# A helical minibinder for a Sphingomonas PemK/MazF toxin

The surface this binder covers is a largely hydrophobic stretch of the target's C-terminal helix, together with the tail that follows it and a neighbouring loop, each of which carries an aspartate. The target is a PemK/MazF family toxin from a type II toxin-antitoxin system of Sphingomonas, and the binder is an 80-residue minibinder that lays two helices against it.

Target sequence: MALTRGDVVLVAEGKPRPVVIIQSDSLPTPDAVLICPLTSFLIDAPIYRPTIGPSATNGLIVTSQLMLDRVTPARRTRIDRAIGRLSDPDMERLALALIVLLDLVG

Starting binder sequence: GRRERRRRYRRQLRTFQGRRRYLIRMKRRTLAYLERLRASGKNSRSVRRKKKLGRALVAYINQLIAIVSARIAELRRLLA

Backbone model:
């Protein structure tokens, strides 16, 4: 399965869970890829849990939040299938939110 | 009950006030970075990309400040 930054994929760890591939396509790593989980359990945390609305393009069926506080590697063998992609504006928002969360402006 | 609910609101208020201070500080740092780029006088493709990213970040931080400020105002009203 070809995995590209921005793909929304299901990770099979018991119950399938949607995640976003966030690792640069130019910087592949051997066994795993960095992902950002998505959750439909919404909390009031706009800085580290930005909201993503469902769409046919992203494959989500309910309002979800990017769990930027839960960025983690996922083993490539655990990725079941792609269900869609985040839009370019949503990927930009994800990147900006990571800069804010990780205090990367220096 | 009412006492527990008000304690939750006070904790949330302090949390969002802290978040607002953090966002304002990051905005100031981003604006200072953009000023350094402007003052350099350079206009290479790399510098133009950095300026574009910095402006997008300031706009995003402003959106977050607006959200957090609205939460603070609501919590103050509930605690009044």
């Amino acid at each position: 399965m070809a995995l590209t930054r921005g793909d929304v994929v299901l990770v099979a760890e018991g119950k399938p869970r949607p995640v976003v591939i966030i690792q640069s396509d130019s910087l592949p790593t051997p066994d795993a890829v960095l992902i950002c989980p998505l959750t439909s359990f919404l909390i009031d945390a706009p800085i580290y849990r930005p909201t993503i609305g469902p769409s046919a393009t992203n494959g989500l069926i309910v309002t979800s939040q990017l769990m930027l506080d839960r960025v983690t590697p996922a083993r490539r063998t655990r990725i079941d299938r792609a269900i869609g992609r985040l839009s370019d504006p949503d990927m930009e928002r994800l990147a900006l939110a990571l800069i804010v969360l990780l205090d990367l402006v220096g | 009950g009412r006492r527990e609910r008000r304690r939750r609101y006070r904790r949330q208020l302090r949390t969002f006030q802290g978040r607002r201070r953090y966002l304002i500080r990051m905005k100031r740092r981003t604006l200072a970075y953009l000023e350094r780029l402007r003052a350099s006088g350079k206009n290479s493709r790399s510098v133009r990309r950095k300026k574009k990213l910095g402006r997008a970040l300031v706009a995003y931080i402003n959106q977050l400040i607006a959200i957090v400020s609205a939460r603070i105002a609501e919590l103050r009203r509930l605690l009044a």

At the outset, binder helix 1 runs from the target's loop residue I47 past V100 to D103 and V105 in the tail. Helix 2 covers the target helix from R93 to V100 and reaches the loop at P46 and D44. All structures here are predicted, and the effect of each mutation is inferred from those predictions rather than measured. Each round mutates the best design so far and is compared with it.

Round 1. Q12M and R29K both fall in helix 1, where Q12 has no stable contact with the target and R29 forms a salt bridge with target D103. In this variant, the predicted interaction with the target is strengthened. K29 keeps the bridge and also packs against target V105, while M12 stays out of contact. On helix 2, I61 now meets target V100 and L64 meets target P46. The binder may be seated more snugly, though neither mutation can take the credit alone. Both are carried forward.

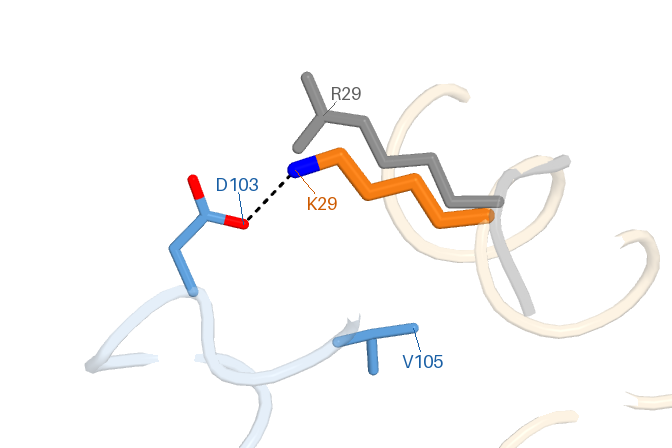
R29K, with the old side chain in gray, the new one in orange, and target D103 and V105 in blue. Here and below, any dashes link polar atoms that lie close in one sampled model; the text counts only contacts that most of the models share.

Round 2. F16T in helix 1 and L53R in helix 2 replace residues that only graze target D44 and L96, respectively. Predicted binding after the pair: essentially unchanged. T16 makes no lasting contact, R53 still brushes target L96, and binder R71 loses its packing against target D44. Both positions seem too peripheral to matter much, and neither mutation is kept.

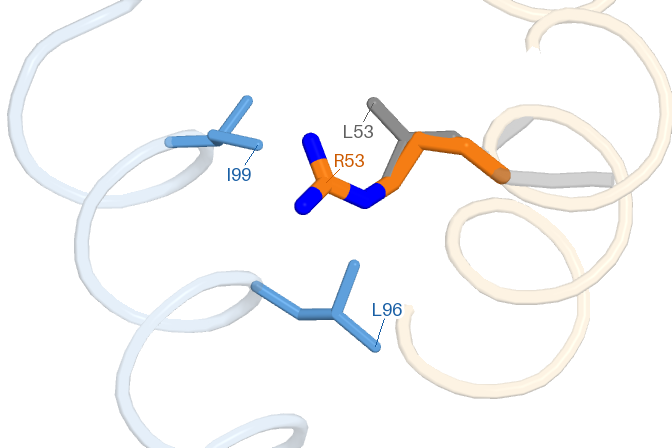
L53R beside target L96 and I99.

Round 3. M26Q replaces a helix 1 methionine that lies against target V100, D103 and V105. The mutation spares predicted affinity for the target. Q26 gives up that packing and hydrogen-bonds to target D103, so a polar contact plausibly makes up for the nonpolar ones. The design keeps M26.

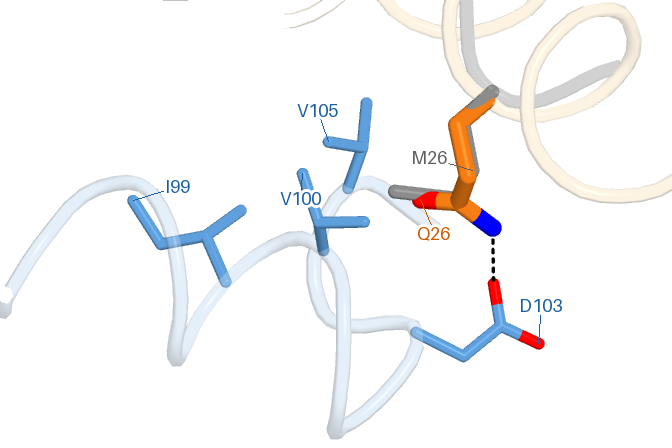
M26Q with target I99, V100, D103 and V105.

Round 4. R71H alters the helix 2 arginine that both packs against target D44 and forms a salt bridge with it. In the R71H variant, the modelled interaction is weakened. H71 hydrogen-bonds to target D44, and binder L23 loses contact with target I47. A shorter, mostly neutral histidine is probably a poor substitute for a long cation facing a carboxylate, and R71 stays.

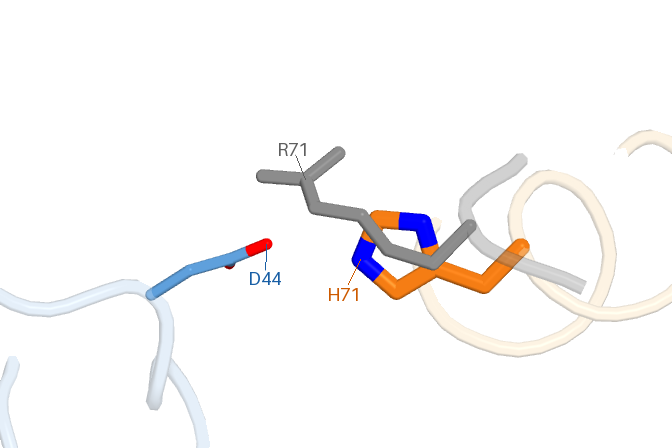
R71H opposite target D44.

Round 5. L23I changes a helix 1 leucine resting on target I47, and R71Y again replaces the partner of target D44. Computed binding after these mutations: reduced. I23 still touches target I47, and Y71 lies against target D44 and P46 without a salt bridge. The lost charge is the likelier cause, given round 4, although L23I is not tested alone. Both are dropped.

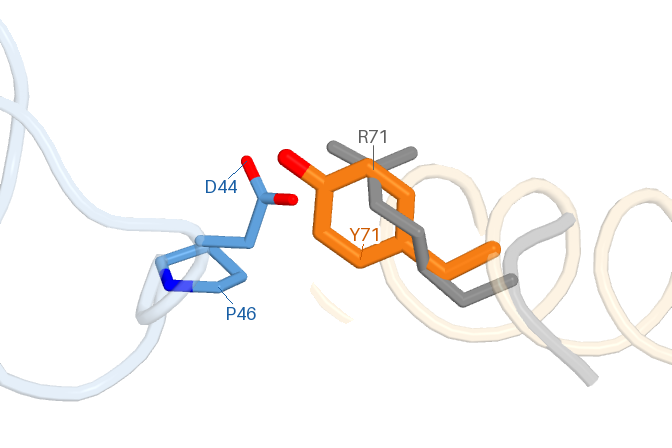
R71Y with target D44 and P46.

Round 6. Y22I comes with A56Y. On helix 1, Y22 packs against target V100 and D103 and hydrogen-bonds to their backbone; on helix 2, A56 just grazes target E92 and L96. The pair severely compromises predicted affinity and is discarded. The binder can no longer be placed reliably on the target, so there are no new contacts to read. Losing the tyrosine at 22, crowding position 56, or both could be responsible.

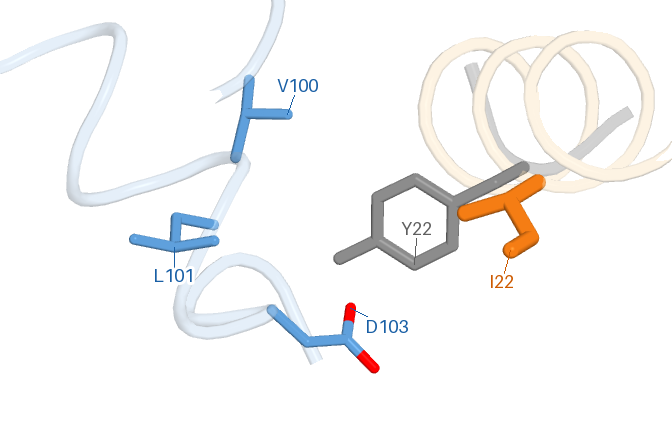
Y22I with target V100, L101 and D103.

Round 7. K29R restores arginine where lysine pairs with target D103 and touches target V105, while V68I changes a helix 2 residue with no regular contact. In this variant, the predicted interaction is preserved. R29 keeps the salt bridge without the packing, I68 brushes target P46, and binder I61 comes off target V100. Either cation seems to serve at 29, which cautions against crediting round 1 to lysine alone. Neither mutation is kept.

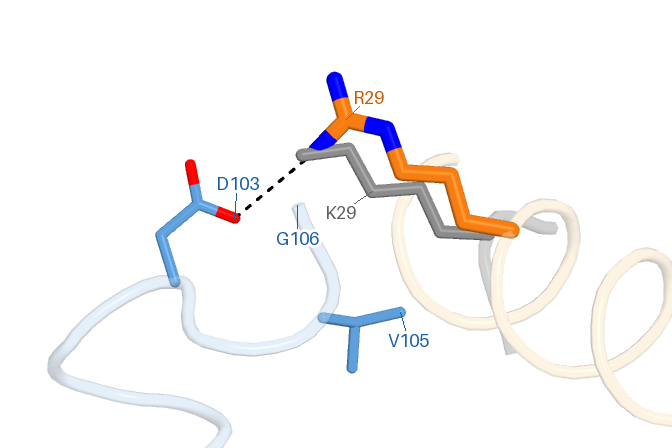
K29R near target D103, V105 and G106.

Round 8. I24L changes a helix 1 residue that makes no stable target contact, and M26Q again removes the methionine lying on target V100, D103 and V105. Expected binding after the two: about the same. L24 remains out of contact and Q26 hydrogen-bonds to target D103, apparently the same even trade as in round 3. The best design so far stands.

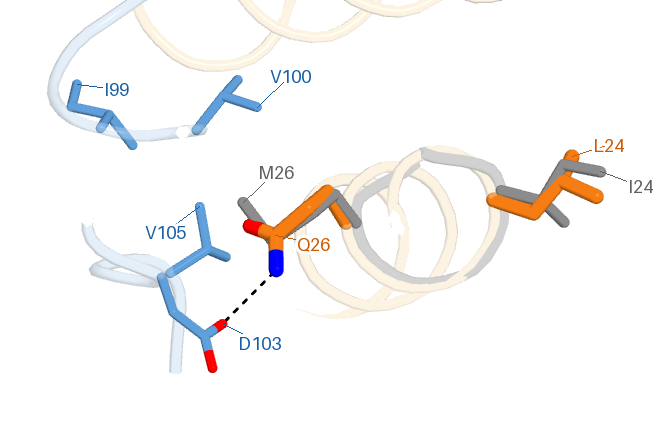
M26Q and I24L, with target I99, V100, D103 and V105.

Round 9. Y22R replaces, on its own, the tyrosine that packs against target V100 and D103 and bonds to their backbone. The mutation sharply compromises modelled affinity. R22 finds no stable partner. Binder K29 trades its bridge with target D103 for packing and a backbone hydrogen bond at target G106, while binder L23 and I61 lose target I47 and V100, respectively. Such scattered changes suggest that the tyrosine helps position the whole binder, and it is retained.

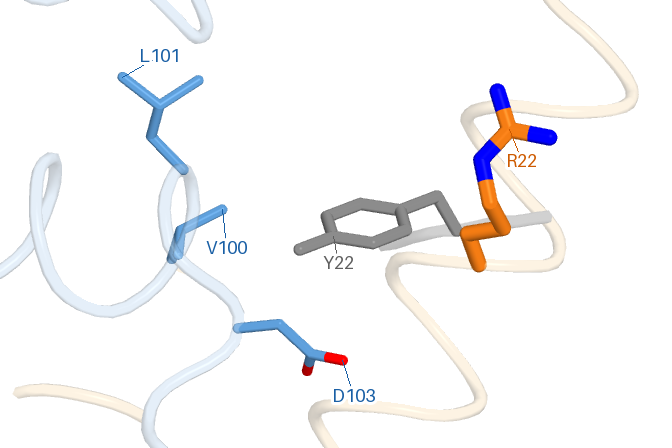
Y22R with target V100, L101 and D103.

Round 10. Y22T puts a small hydroxyl-bearing residue in place of the same ring over target V100 and D103. In the Y22T variant, the computed interaction is greatly weakened. T22 makes no lasting contact, and binder M26 loses target V105. Threonine presumably cannot carry its hydroxyl as far as the target backbone or supply the ring's flat packing surface. Y22 stays.

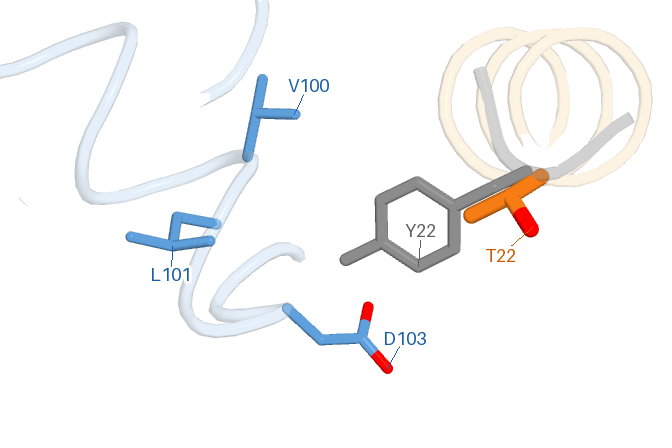
Y22T with target V100, L101 and D103.

Round 11. K29F swaps in an aromatic ring for the lysine that pairs with target D103 and rests against target V105. Predicted binding after K29F: greatly reduced. No reliable bound arrangement emerges, so the ring's contacts are unknown. Since lysine and arginine are both accepted here, the lost positive charge is the likely problem, though bulk may contribute. K29 is kept.

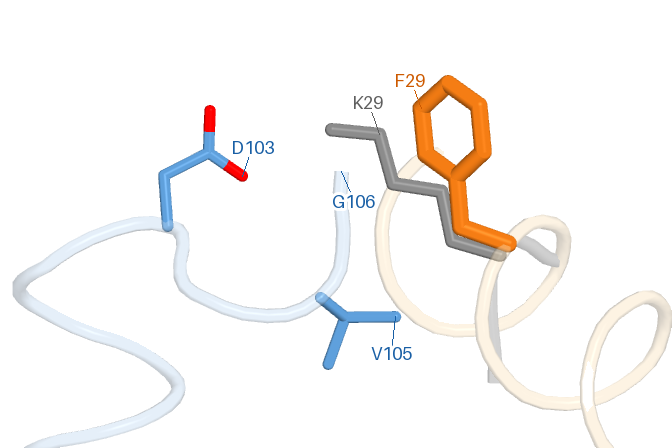
K29F near target D103, V105 and G106.

Round 12. R19D reverses the charge of a helix 1 residue that packs against target I47. The mutation strongly boosts predicted affinity for the target. D19 packs against the same isoleucine, so the contacts do not explain the gain. One possibility is that an acid eases repulsion within this very arginine-rich helix and steadies it. R19D is carried forward alongside Q12M and R29K.

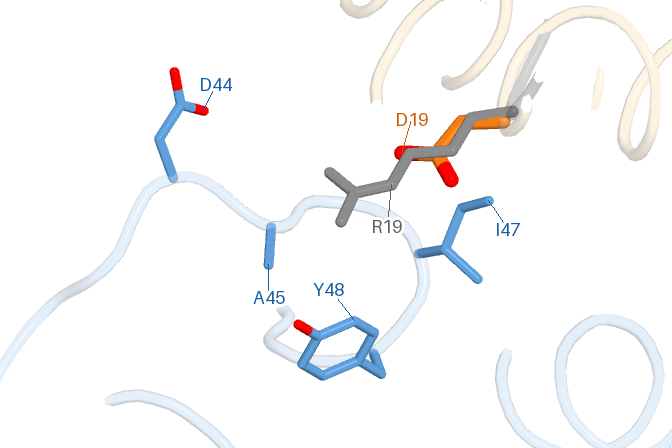
R19D beside target D44, A45, I47 and Y48.

Round 13. L31Q makes a helix 1 position polar where the leucine has no consistent target contact. In the L31Q variant, the modelled interaction is preserved. Q31 also stays clear of the target, although binder Y22 gains a hydrogen bond to the backbone of target L101. The position probably contributes little to the interface, and the mutation is not adopted.

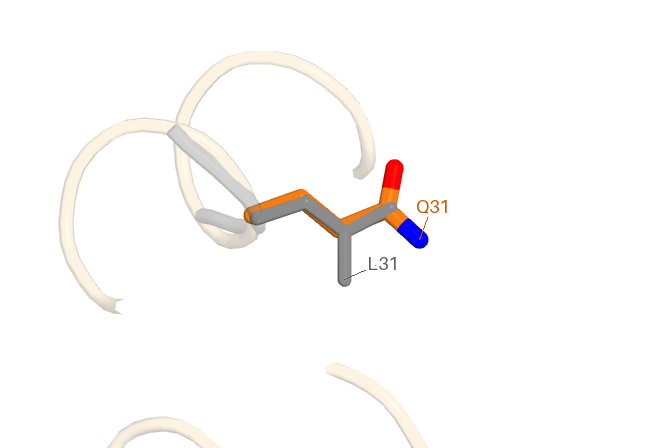
L31Q, with no target residue near enough to be drawn.

Round 14. I65L and I67M both lie in helix 2, where I65 has no stable target contact and I67 rests on target P46. Computed binding after the pair: essentially unchanged. L65 stays out of contact, M67 covers the same proline, and binder Y22 again picks up the backbone of target L101. Either hydrophobic side chain appears adequate at 67, and both isoleucines remain.

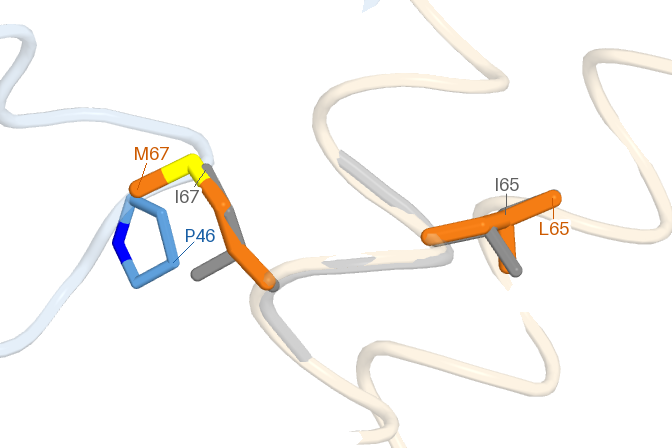
I67M and I65L, with target P46.

Round 15. D19I replaces the aspartate lying against target I47, and K29R replaces the lysine that engages target D103 and V105. Together they severely compromise expected affinity. I19 still packs against target I47, and R29 keeps the salt bridge while hydrogen-bonding to the backbone of target V105. Elsewhere, binder R25 loses a salt bridge with target D103, against which binder Y22 now packs. Binder I61 leaves target V100, and binder L64 shifts from target P46 to I47 and V100. K29R is tolerated in round 7, so suspicion falls on losing the aspartate, though this round does not isolate it. Neither mutation is kept.

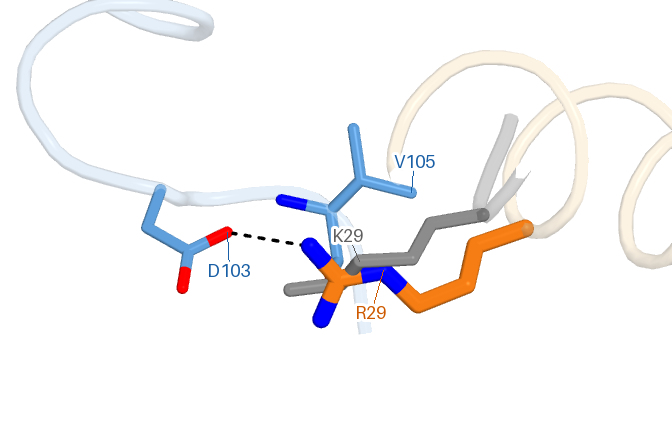
K29R with target D103 and V105.

Round 16. L64F and R71K alter helix 2, where L64 sits on target P46 and R71 packs and pairs with target D44. In this variant, the predicted interaction is greatly weakened. F64 only skims the proline, K71 keeps the salt bridge and packs against target D44 and P46, and binder M26 loses target V105. The phenyl ring may fit poorly, or lysine may not fully replace arginine; the two effects cannot be separated. Both mutations are dropped.

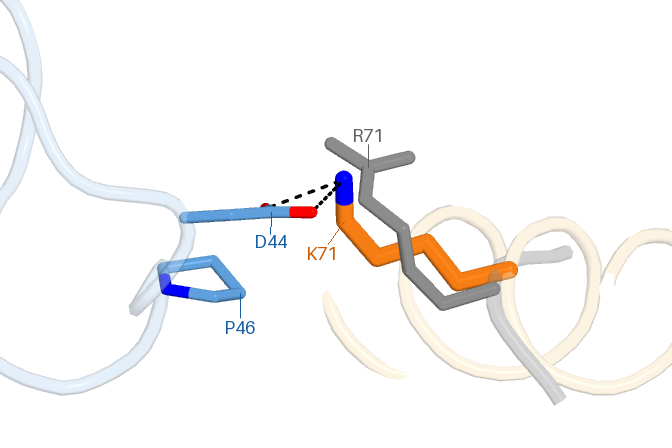
R71K with target D44 and P46.

Round 17. K51M removes a charge from a helix 2 position with no lasting target contact. The mutation spares computed affinity. M51 makes no stable contact either, which probably accounts for the indifference, and it is not carried forward.

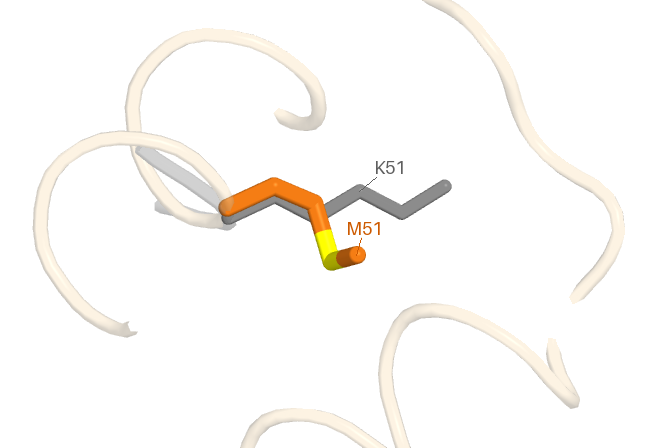
K51M, with no target residue close enough to appear.

The best design overall is the one from round 12, carrying Q12M, R19D and R29K. It is predicted to bind far better than the starting design, and its interface is modelled with confidence.

Final binder sequence: GRRERRRRYRRMLRTFQGDRRYLIRMKRKTLAYLERLRASGKNSRSVRRKKKLGRALVAYINQLIAIVSARIAELRRLLA

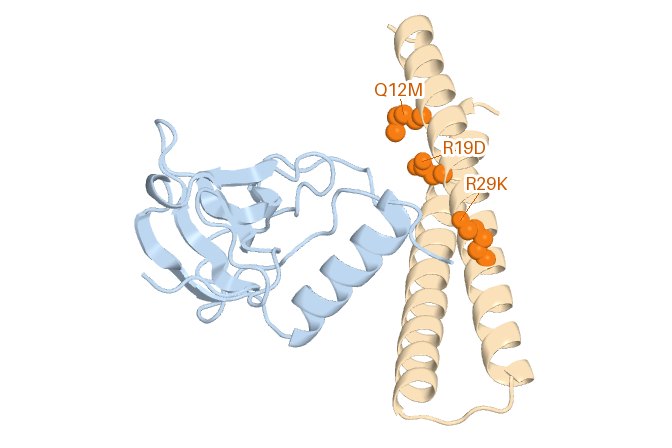
The whole final complex, with the target in pale blue, the binder in pale orange, and side chains that differ from the start as orange spheres.

Against this target, the predictions favor a hydrophobic centre flanked by charge pairs. At the centre they want tyrosine at binder position 22, packing against target V100 and hydrogen-bonding to its backbone. Binder L57, Y60 and I61 cover the target helix, though no mutation tests them, while binder L23, L64 and I67 cover target I47 and P46. On the flanks, they favor lysine or arginine at binder position 29 facing target D103, which binder R25 also engages, and arginine at binder position 71 facing target D44. At binder position 19 they prefer aspartate to arginine, and probably to isoleucine, for reasons the contacts leave open. Position 26 accepts methionine or glutamine, and position 67 isoleucine or methionine. The changes to avoid, on these predictions, are replacing binder Y22, removing the positive charge at 29 or 71, giving up D19, and combining phenylalanine at 64 with lysine at 71.